Client: The target is a PAS domain-containing protein from Parvibaculum sp., possibly a single domain of it: MEPTDELIVEAKATKAQLVDLSELSDPVTQYMLRYWMDKKGDRRMPSPDDMNFADFARHSSRITLIGVEHDPQRFTVRLAGEEVIASLGFNPRGRDVLSFNEKLPGLGTLLQGFYAWLLSERRPAAVKGTQDMLDKSYKSYEAVYLPLSNDGERVDRFMDVTVTYLKTLNHRRQSAALRPIGPSVEN

The starting minibinder is: MKYRVKLYEVEDDPSRIEVEVLEDQDAMTKYDKETGTHTVYVDTPEGTVRITVSKDGIKVEELS

This is the structural model for those sequences.
Amino acid sequence: MEPTDELIVEAKATKAQLVDLSELSDPVTQYMLRYWMDKKGDRRMPSPDDMNFADFARHSSRITLIGVEHDPQRFTVRLAGEEVIASLGFNPRGRDVLSFNEKLPGLGTLLQGFYAWLLSERRPAAVKGTQDMLDKSYKSYEAVYLPLSNDGERVDRFMDVTVTYLKTLNHRRQSAALRPIGPSVEN
Amino acid sequence: MKYRVKLYEVEDDPSRIEVEVLEDQDAMTKYDKETGTHTVYVDTPEGTVRITVSKDGIKVEELS
């Protein structure tokens, strides 16, 4: 029996990493996390009404507000700042996150799963990541995801704060040796 | 659910793990510096796979 040629499947490398909140390094994400902490007080989460726009208006271009629906579970972009739109390359306002797959394959699926996980955690989460650009530069970003709840138990909103940096690729550091860990994990 | 995940350690950075997944999928990682454990969540249209990489090996759990 001769082996058949397999179709070549393009693999997608993922560069987003959940990090400890203490690894946030940007003043904007640090401010918004501390603001969230101050507003919640002794509760698990602040309410959406605790968020006073005047307190963070200067950061609004970096903010995405996600609406959470339950039964069935759905995550919809209610607001998105101009820097968020520019970074995505399309206007996400009014879209459910799964529909992002129509624009950026895989992203919607990631976001759907990530927000579902955040729902169960009911606490802030931090992410750092990178994305290569066509002009031999790359973006690096950090984000903090801040859950909000009207009743202290179910998340009603996420306030996401994303800061993006445009950097020139450092070929030596971007070429850091990668060593496989075991065989492919597949089903 | 269908997935194929390749995992890579990064030279001189034990806190990072690089992940390759199928085109219509994506992944997010987490590192626990106290245990040296990487957790990789691969999201597919049919569900999520959690892959734990530690000194004890690789553990795979399908989380529909």
């Amino acid at each position: 029996m001769e082996p058949t040629d397999e179709l070549i499947v393009e693999a997608k490398a993922t560069k987003a990493q959940l990090v400890d909140l203490s690894e946030l390094s940007d003043p904007v994400t640090q401010y918004m996390l501390r603001y969230w902490m101050d507003k919640k007080g002794d509760r698990r989460m602040p309410s959406p009404d605790d968020m006073n726009f005047a307190d963070f208006a200067r950061h609004s271009s970096r903010i995405t507000l996600i609406g959470v629906e339950h039964d069935p579970q759905r995550f919809t972009v209610r607001l998105a700042g101009e820097e968020v739109i520019a970074s995505l390359g399309f206007n996400p306002r009014g879209r459910d996150v799964l529909s992002f797959n129509e624009k950026l394959p895989g992203l919607g699926t990631l976001l759907q799963g990530f927000y579902a996980w955040l729902l169960s955690e009911r606490r802030p989460a931090a992410v750092k990541g990178t994305q290569d650009m066509l002009d031999k530069s790359y973006k690096s970003y950090e984000a903090v995801y801040l859950p909000l709840s009207n009743d202290g138990e179910r998340v009603d909103r996420f306030m996401d704060v994303t800061v993006t940096y445009l950097k020139t690729l450092n070929h030596r550091r971007q070429s850091a040796a990668l060593r496989p860990i075991g065989p492919s994990v597949e089903n | 659910m269908k997935y194929r995940v390749k995992l890579y350690e990064v030279e001189d950075d034990p806190s990072r793990i690089e992940v390759e997944v199928l085109e219509d999928q994506d992944a997010m990682t987490k590192y626990d510096k106290e245990t040296g454990t990487h957790t990789v969540y691969v999201d597919t249209p049919e569900g999520t796979v959690r892959i734990t990489v530690s000194k004890d090996g690789i553990k795979v759990e399908e989380l529909s």

Consultant: All the structures and effects discussed here come from computation, and none from experiment.

Client: The first variant is M1S, in a binder loop. Met1 has no assignable contacts, since the starting design has no reliable placement on the target. Does the swap improve recognition?

Consultant: No, predicted recognition worsens. The serine variant cannot be placed either, so contacts offer no explanation. The starting design remains the parent sequence, on which the next variant is built.

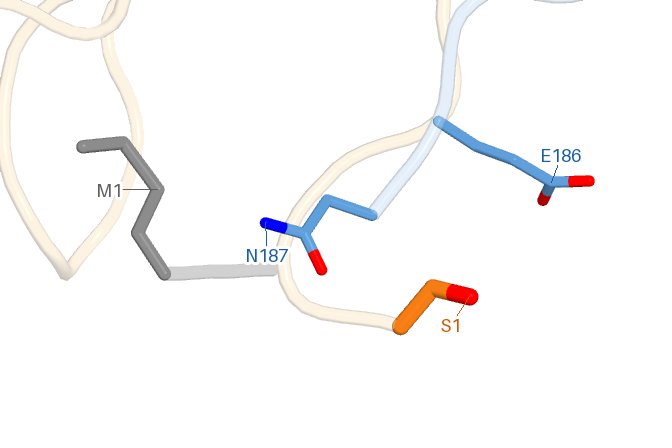
M1S is shown with target Glu186 and Asn187, with the old side chain gray, the new one orange and target residues blue. These views use one predicted model apiece and draw its polar contacts as dashes; only those that persist from model to model count as bonds in the text.

Client: Characterise the binding outcome of Q25H, at a loop glutamine whose partners are likewise unknown.

Consultant: Impaired binding is predicted. An imidazole ring replaces the amide, but the complex stays too uncertain to suggest why that hurts.

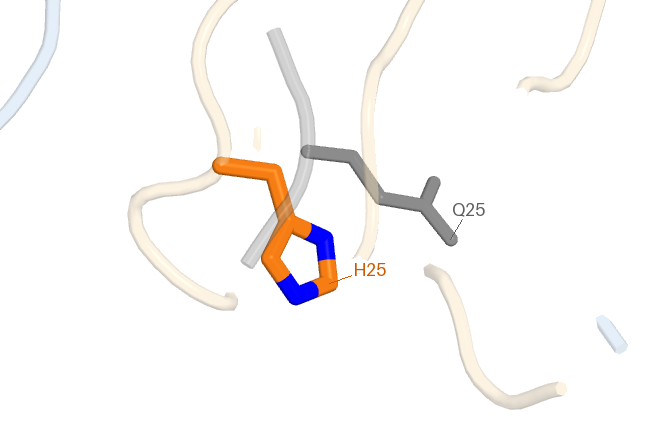
Q25H is shown with no target residue near enough to draw.

Client: Y3N replaces a tyrosine in the binder's first strand, again without defined contacts. Would it be worth keeping?

Consultant: No, modelled binding declines, and the placement remains unresolved. Asparagine generally suits strands less well than tyrosine, which may contribute.

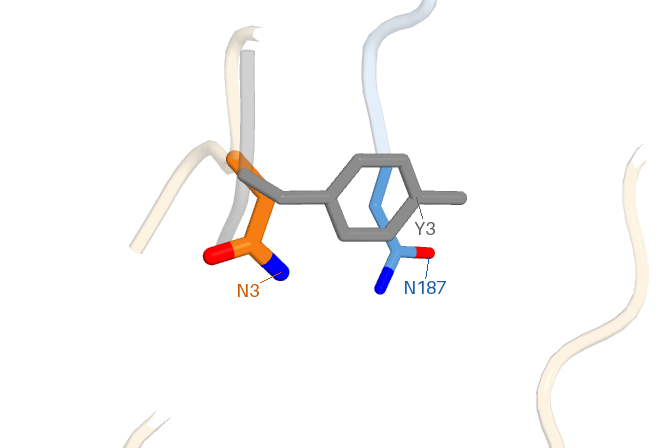
Y3N is shown with target Asn187.

Client: Claim: Y3S, at that same tyrosine, makes a better binder than the parent sequence. Agree or disagree?

Consultant: Disagree; it is expected to bind worse, still without a dependable placement. Both small polar replacements lose ground, suggesting that the ring or its strand preference matters.

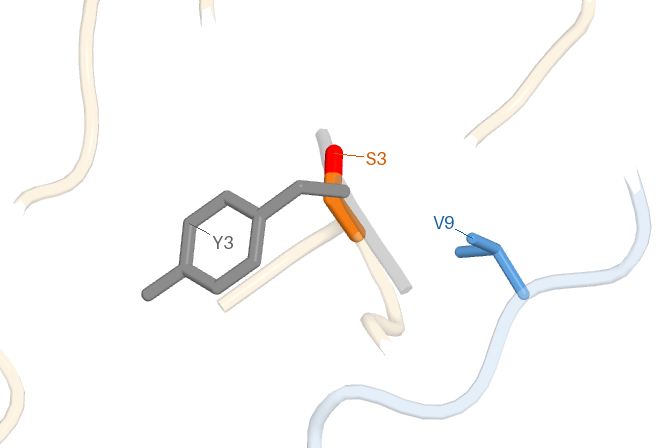
Y3S is shown with target Val9.

Client: Determine whether binding rises after D26G, in the binder's third strand, where Asp26 has no established partner.

Consultant: Yes, predicted binding rises, and D26G enters the parent sequence. The binder now has a credible placement, with Gly26 grazing target Thr14. So light a contact hardly explains the gain; removing a charge or freeing the backbone may help the strand settle against the target.

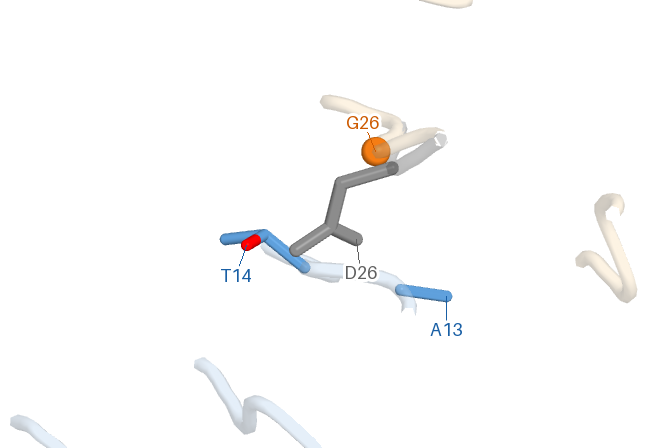
D26G is shown with target Ala13 and Thr14.

Client: V60W changes a valine in the binder's sixth strand that rests against target Val185. Does it improve recognition?

Consultant: No, computed recognition worsens greatly, and the binder loses its defined placement. Tryptophan is probably too bulky for a spot where two small hydrophobic side chains meet.

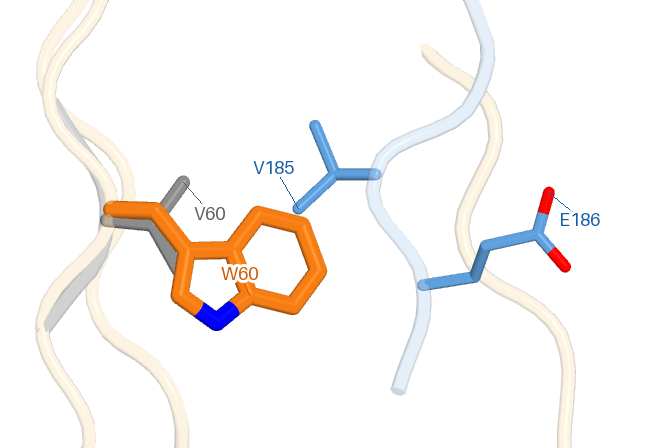
V60W is shown with target Val185 and Glu186.

Client: Characterise the outcome of E23T+A27H. Binder Glu23, in a loop, lies against target Lys12 and forms a salt bridge with it. Binder Ala27, in the third strand, shares backbone hydrogen bonds with target Thr14 and Ala16.

Consultant: Severely impaired binding is predicted, with no trustworthy arrangement of the complex. Threonine cannot supply the charge pair, and histidine may crowd the paired strands, but the two effects cannot be separated.

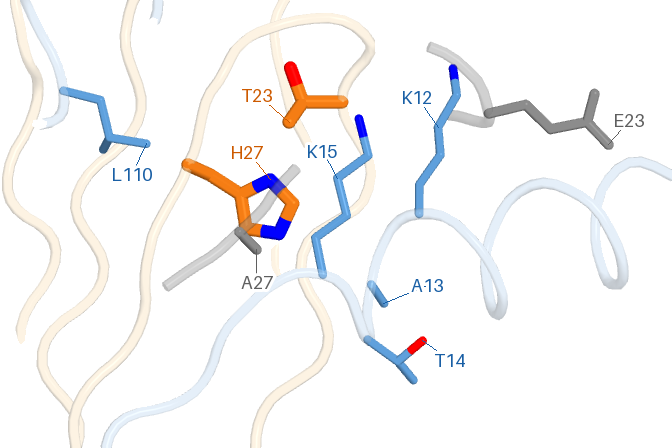
E23T+A27H is shown with target Lys12, Ala13, Thr14, Lys15 and Leu110.

Client: Would Q25M+P45L be worth keeping? Both sit in binder loops, where Gln25 brushes target Ala13 and Thr14 and Pro45 has no lasting contact.

Consultant: No, modelled binding declines. Met25 keeps the same faint contacts, Leu45 skims target Pro105, and binder Arg4 gains a salt bridge to target Glu186. None of this accounts for the decline.

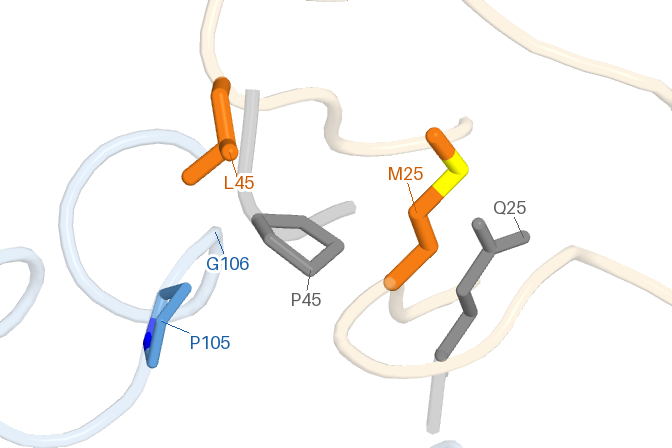
Q25M+P45L is shown with target Pro105 and Gly106.

Client: Claim: P45L alone, replacing that unengaged proline, binds better than the parent sequence. Agree or disagree?

Consultant: Agree, it is predicted to bind better, and P45L is carried forward. Leu45 lightly touches target Leu98, Asn101 and Thr109, all in helices. The backbone of binder Met1 gains a hydrogen bond to target Asn187, while binder Lys2 loses its backbone pairing and packing there. Leucine may help by adding hydrophobic reach or relaxing the loop. The comparison also points to Q25M as the liability in the previous pair.

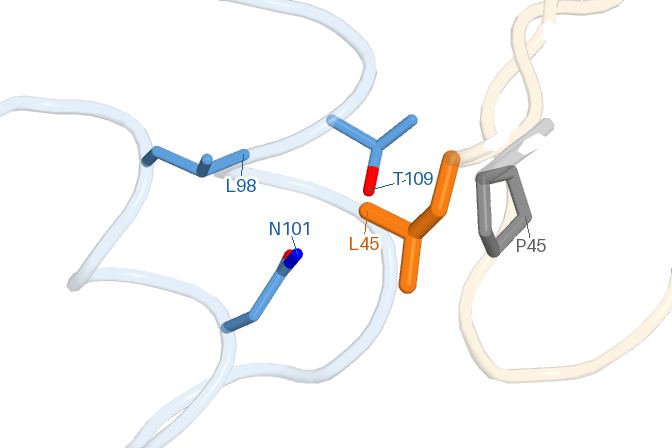
P45L is shown with target Leu98, Asn101 and Thr109.

Client: Determine whether binding rises after L22Q, at a binder loop leucine with no persistent target contact.

Consultant: No, predicted binding falls. Gln22 finds no steady partner either, although binder Glu20 now meets target Ala11. The contacts leave this unexplained; perhaps leucine supports the binder's own fold.

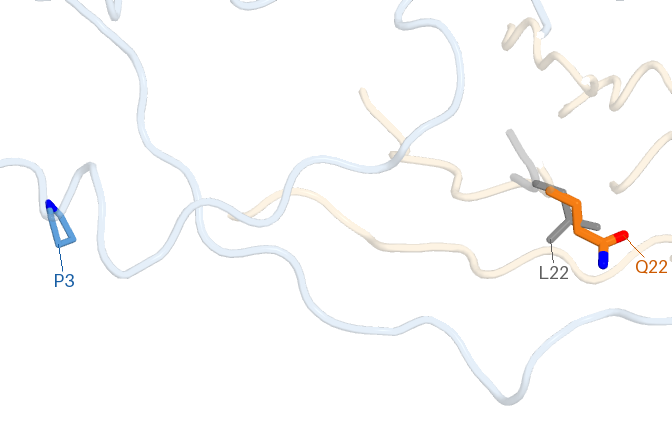
L22Q is shown with target Pro3.

Client: Leu7, in the binder's first strand, pairs its backbone with target Ile181 and also packs against it. Does L7D improve recognition?

Consultant: No, modelled recognition worsens sharply, and the binder can no longer be placed reliably. Aspartate probably puts a charge against a hydrophobic side chain while destabilising the strand that supplies the hydrogen bonds.

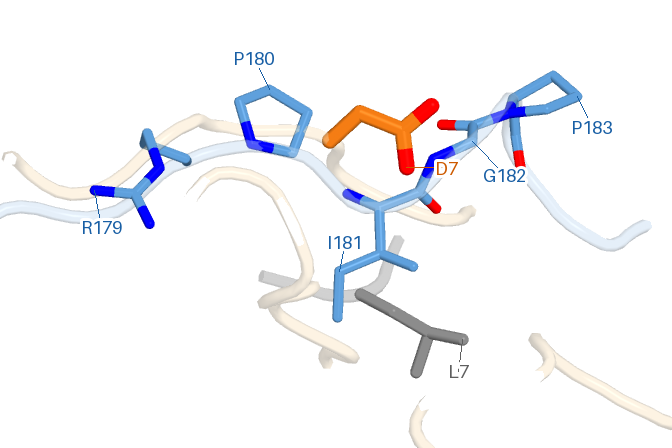
L7D is shown with target Arg179, Pro180, Ile181, Gly182 and Pro183.

Client: Characterise the outcome of K2M+T29N. Binder Lys2, in a loop, just reaches target Asn187, and Thr29, in the third strand, pairs backbone to backbone with target Ala16 and Leu18.

Consultant: Impaired binding is expected. Met2 stays in faint contact, and Asn29 retains the backbone bonds and leans on target Gln17, which binder Met28 releases. Losing threonine's strand preference is a plausible cause, though neither swap is isolated.

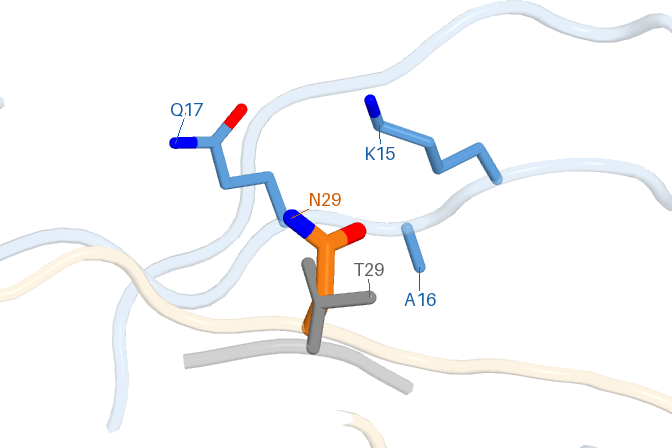
T29N is shown with target Lys15, Ala16 and Gln17.

Client: Would E23I+M28G be worth adopting? In the current parent sequence, Glu23 only grazes target Pro105 and Gly106. Met28, in the third strand, nestles among target Ala16, Gln17, Leu18, Leu110, Phe114 and Val127.

Consultant: No, predicted binding declines steeply, leaving no convincing placement. Glycine would leave that largely hydrophobic patch unfilled, which seems the likeliest cause. However, both variants that replace Glu23 fare very badly, so that swap may contribute too.

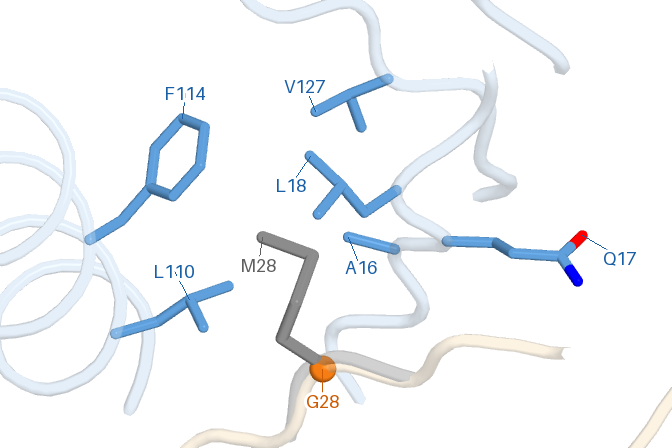
M28G is shown with target Ala16, Gln17, Leu18, Leu110, Phe114 and Val127.

Client: Claim: K30T, at a third-strand lysine lying against target Leu18, improves on the parent sequence. Agree or disagree?

Consultant: Disagree; computed binding is worse. Thr30 still meets Leu18, and binder Thr29 gains a hydrogen bond to the backbone of target Ala16, but binder Met28 loses its contact with Leu18. The shorter, branched side chain may disturb the packing nearby.

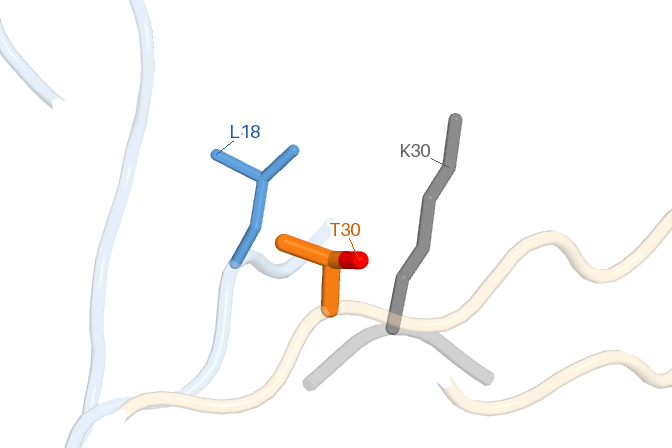
K30T is shown with target Leu18.

Client: Determine whether binding rises after R4K. Arg4, in the binder's first strand, rests on target Glu186.

Consultant: No, predicted binding stays about flat, so the parent sequence keeps arginine. Lys4 touches target Ser184 as well as Glu186. One long, positive side chain apparently serves as well as the other.

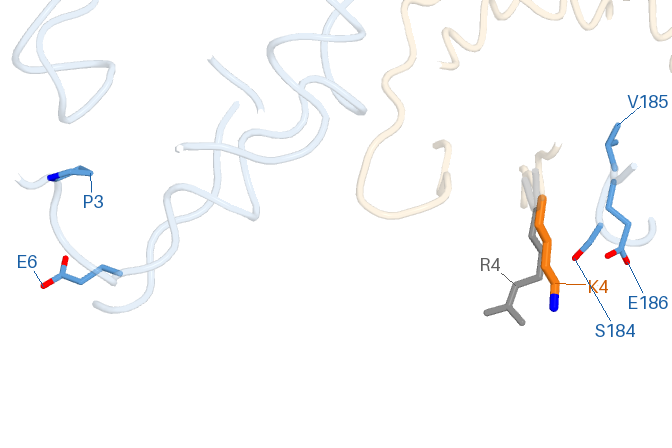
R4K is shown with target Pro3, Glu6, Ser184, Val185 and Glu186.

Client: R4H+D43F changes that same arginine beside target Glu186, along with binder Asp43, which sits in the fourth strand against target Thr109. Does it improve recognition?

Consultant: Yes, modelled recognition improves, and both swaps join the parent sequence. His4 packs against target Ser184 and Glu186 and hydrogen bonds to both. Phe43 covers target Thr109, Leu110, Gly113 and Phe114. Binder Ile58 gains contact with target Ile181, while binder Met28 gains target Trp117 and gives up Ala16, Gln17 and Leu110.

An aromatic ring plausibly suits this mostly nonpolar helix face better than a carboxylate, especially where Gly113 leaves room. The histidine's hydrogen bonds could also help, so neither swap earns the credit alone.

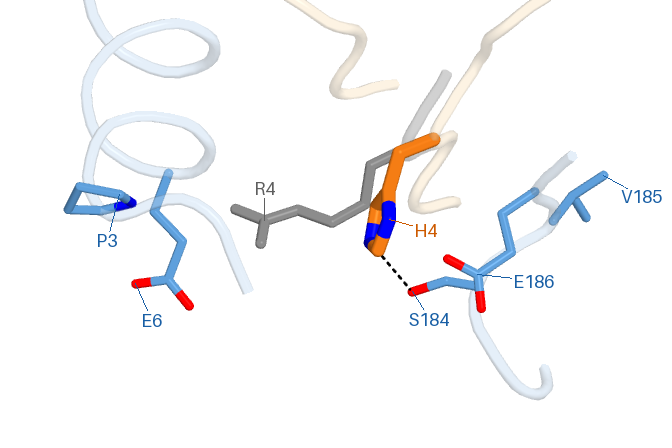
R4H is shown with target Pro3, Glu6, Ser184, Val185 and Glu186.

Client: Characterise the outcome of V5N, at a first-strand valine whose backbone pairs with target Val185.

Consultant: Greatly impaired binding is predicted. The binder shifts, and Asn5 has no stable target contact. Binder Tyr3 and Leu7 lose their packing on target Glu186 and Ile181 respectively, and binder Glu9 loses its salt bridge to target Arg179. Although valine's contact is through the backbone, its branched side chain probably holds the strand in shape for pairing.

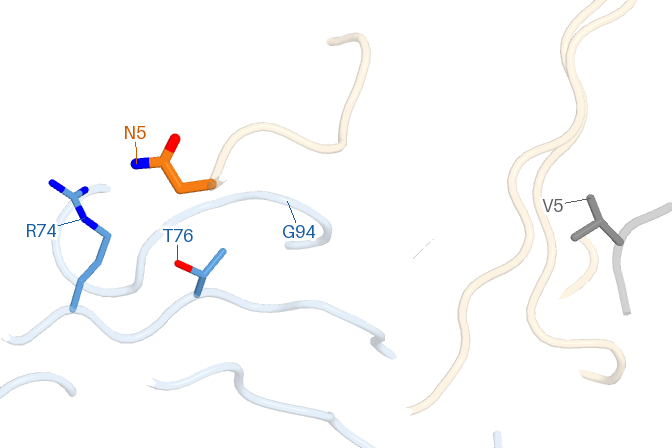
V5N is shown with target Arg74, Thr76 and Gly94.

Client: Which design ranks highest overall?

Consultant: The one carrying R4H+D26G+D43F+P45L, which is predicted to bind far better than the start and has a confidently modelled interface: MKYHVKLYEVEDDPSRIEVEVLEDQGAMTKYDKETGTHTVYVFTLEGTVRITVSKDGIKVEELS

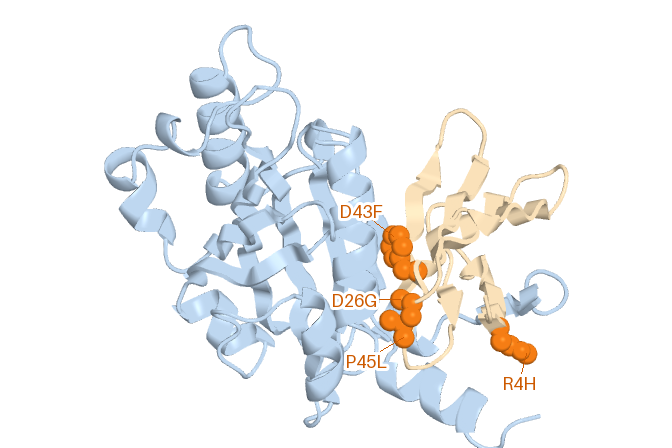
The final complex is shown with the target pale blue, the binder pale orange and side chains that differ from the start as orange spheres.

Client: What does this target want from a binder?

Consultant: The predictions favor two stretches of backbone pairing. Binder Tyr3, Val5, Leu7, Glu9 and Glu11 pair with target Asn187, Val185, Ile181, Arg179 and Ala177 respectively, while binder Thr29 pairs with target Ala16 and Leu18. Strand-friendly side chains seem to suit both stretches: an aromatic at binder position 3, hydrophobics at 5 and 7, and threonine at 29. An acid at 9 complements target Arg179, and histidine at 4 offers hydrogen bonds.

They also favor hydrophobic packing alongside those strands. Binder Met28 and Phe43 meet the patch around target Phe114, binder Leu45 lies on target Thr109, binder Ile17 and Ile58 meet target Ile181, and binder Ile51 and Val60 meet target Val185. In the binder, glycine is preferred to aspartate at 26, and lysine to threonine at 30.

The predictions argue against small polar or charged replacements at binder positions 3, 5 and 7, a bulky ring at 60, and probably removing the side chain at 28. They also favor keeping binder Leu22 and Gln25, even though these make little or no contact with the target.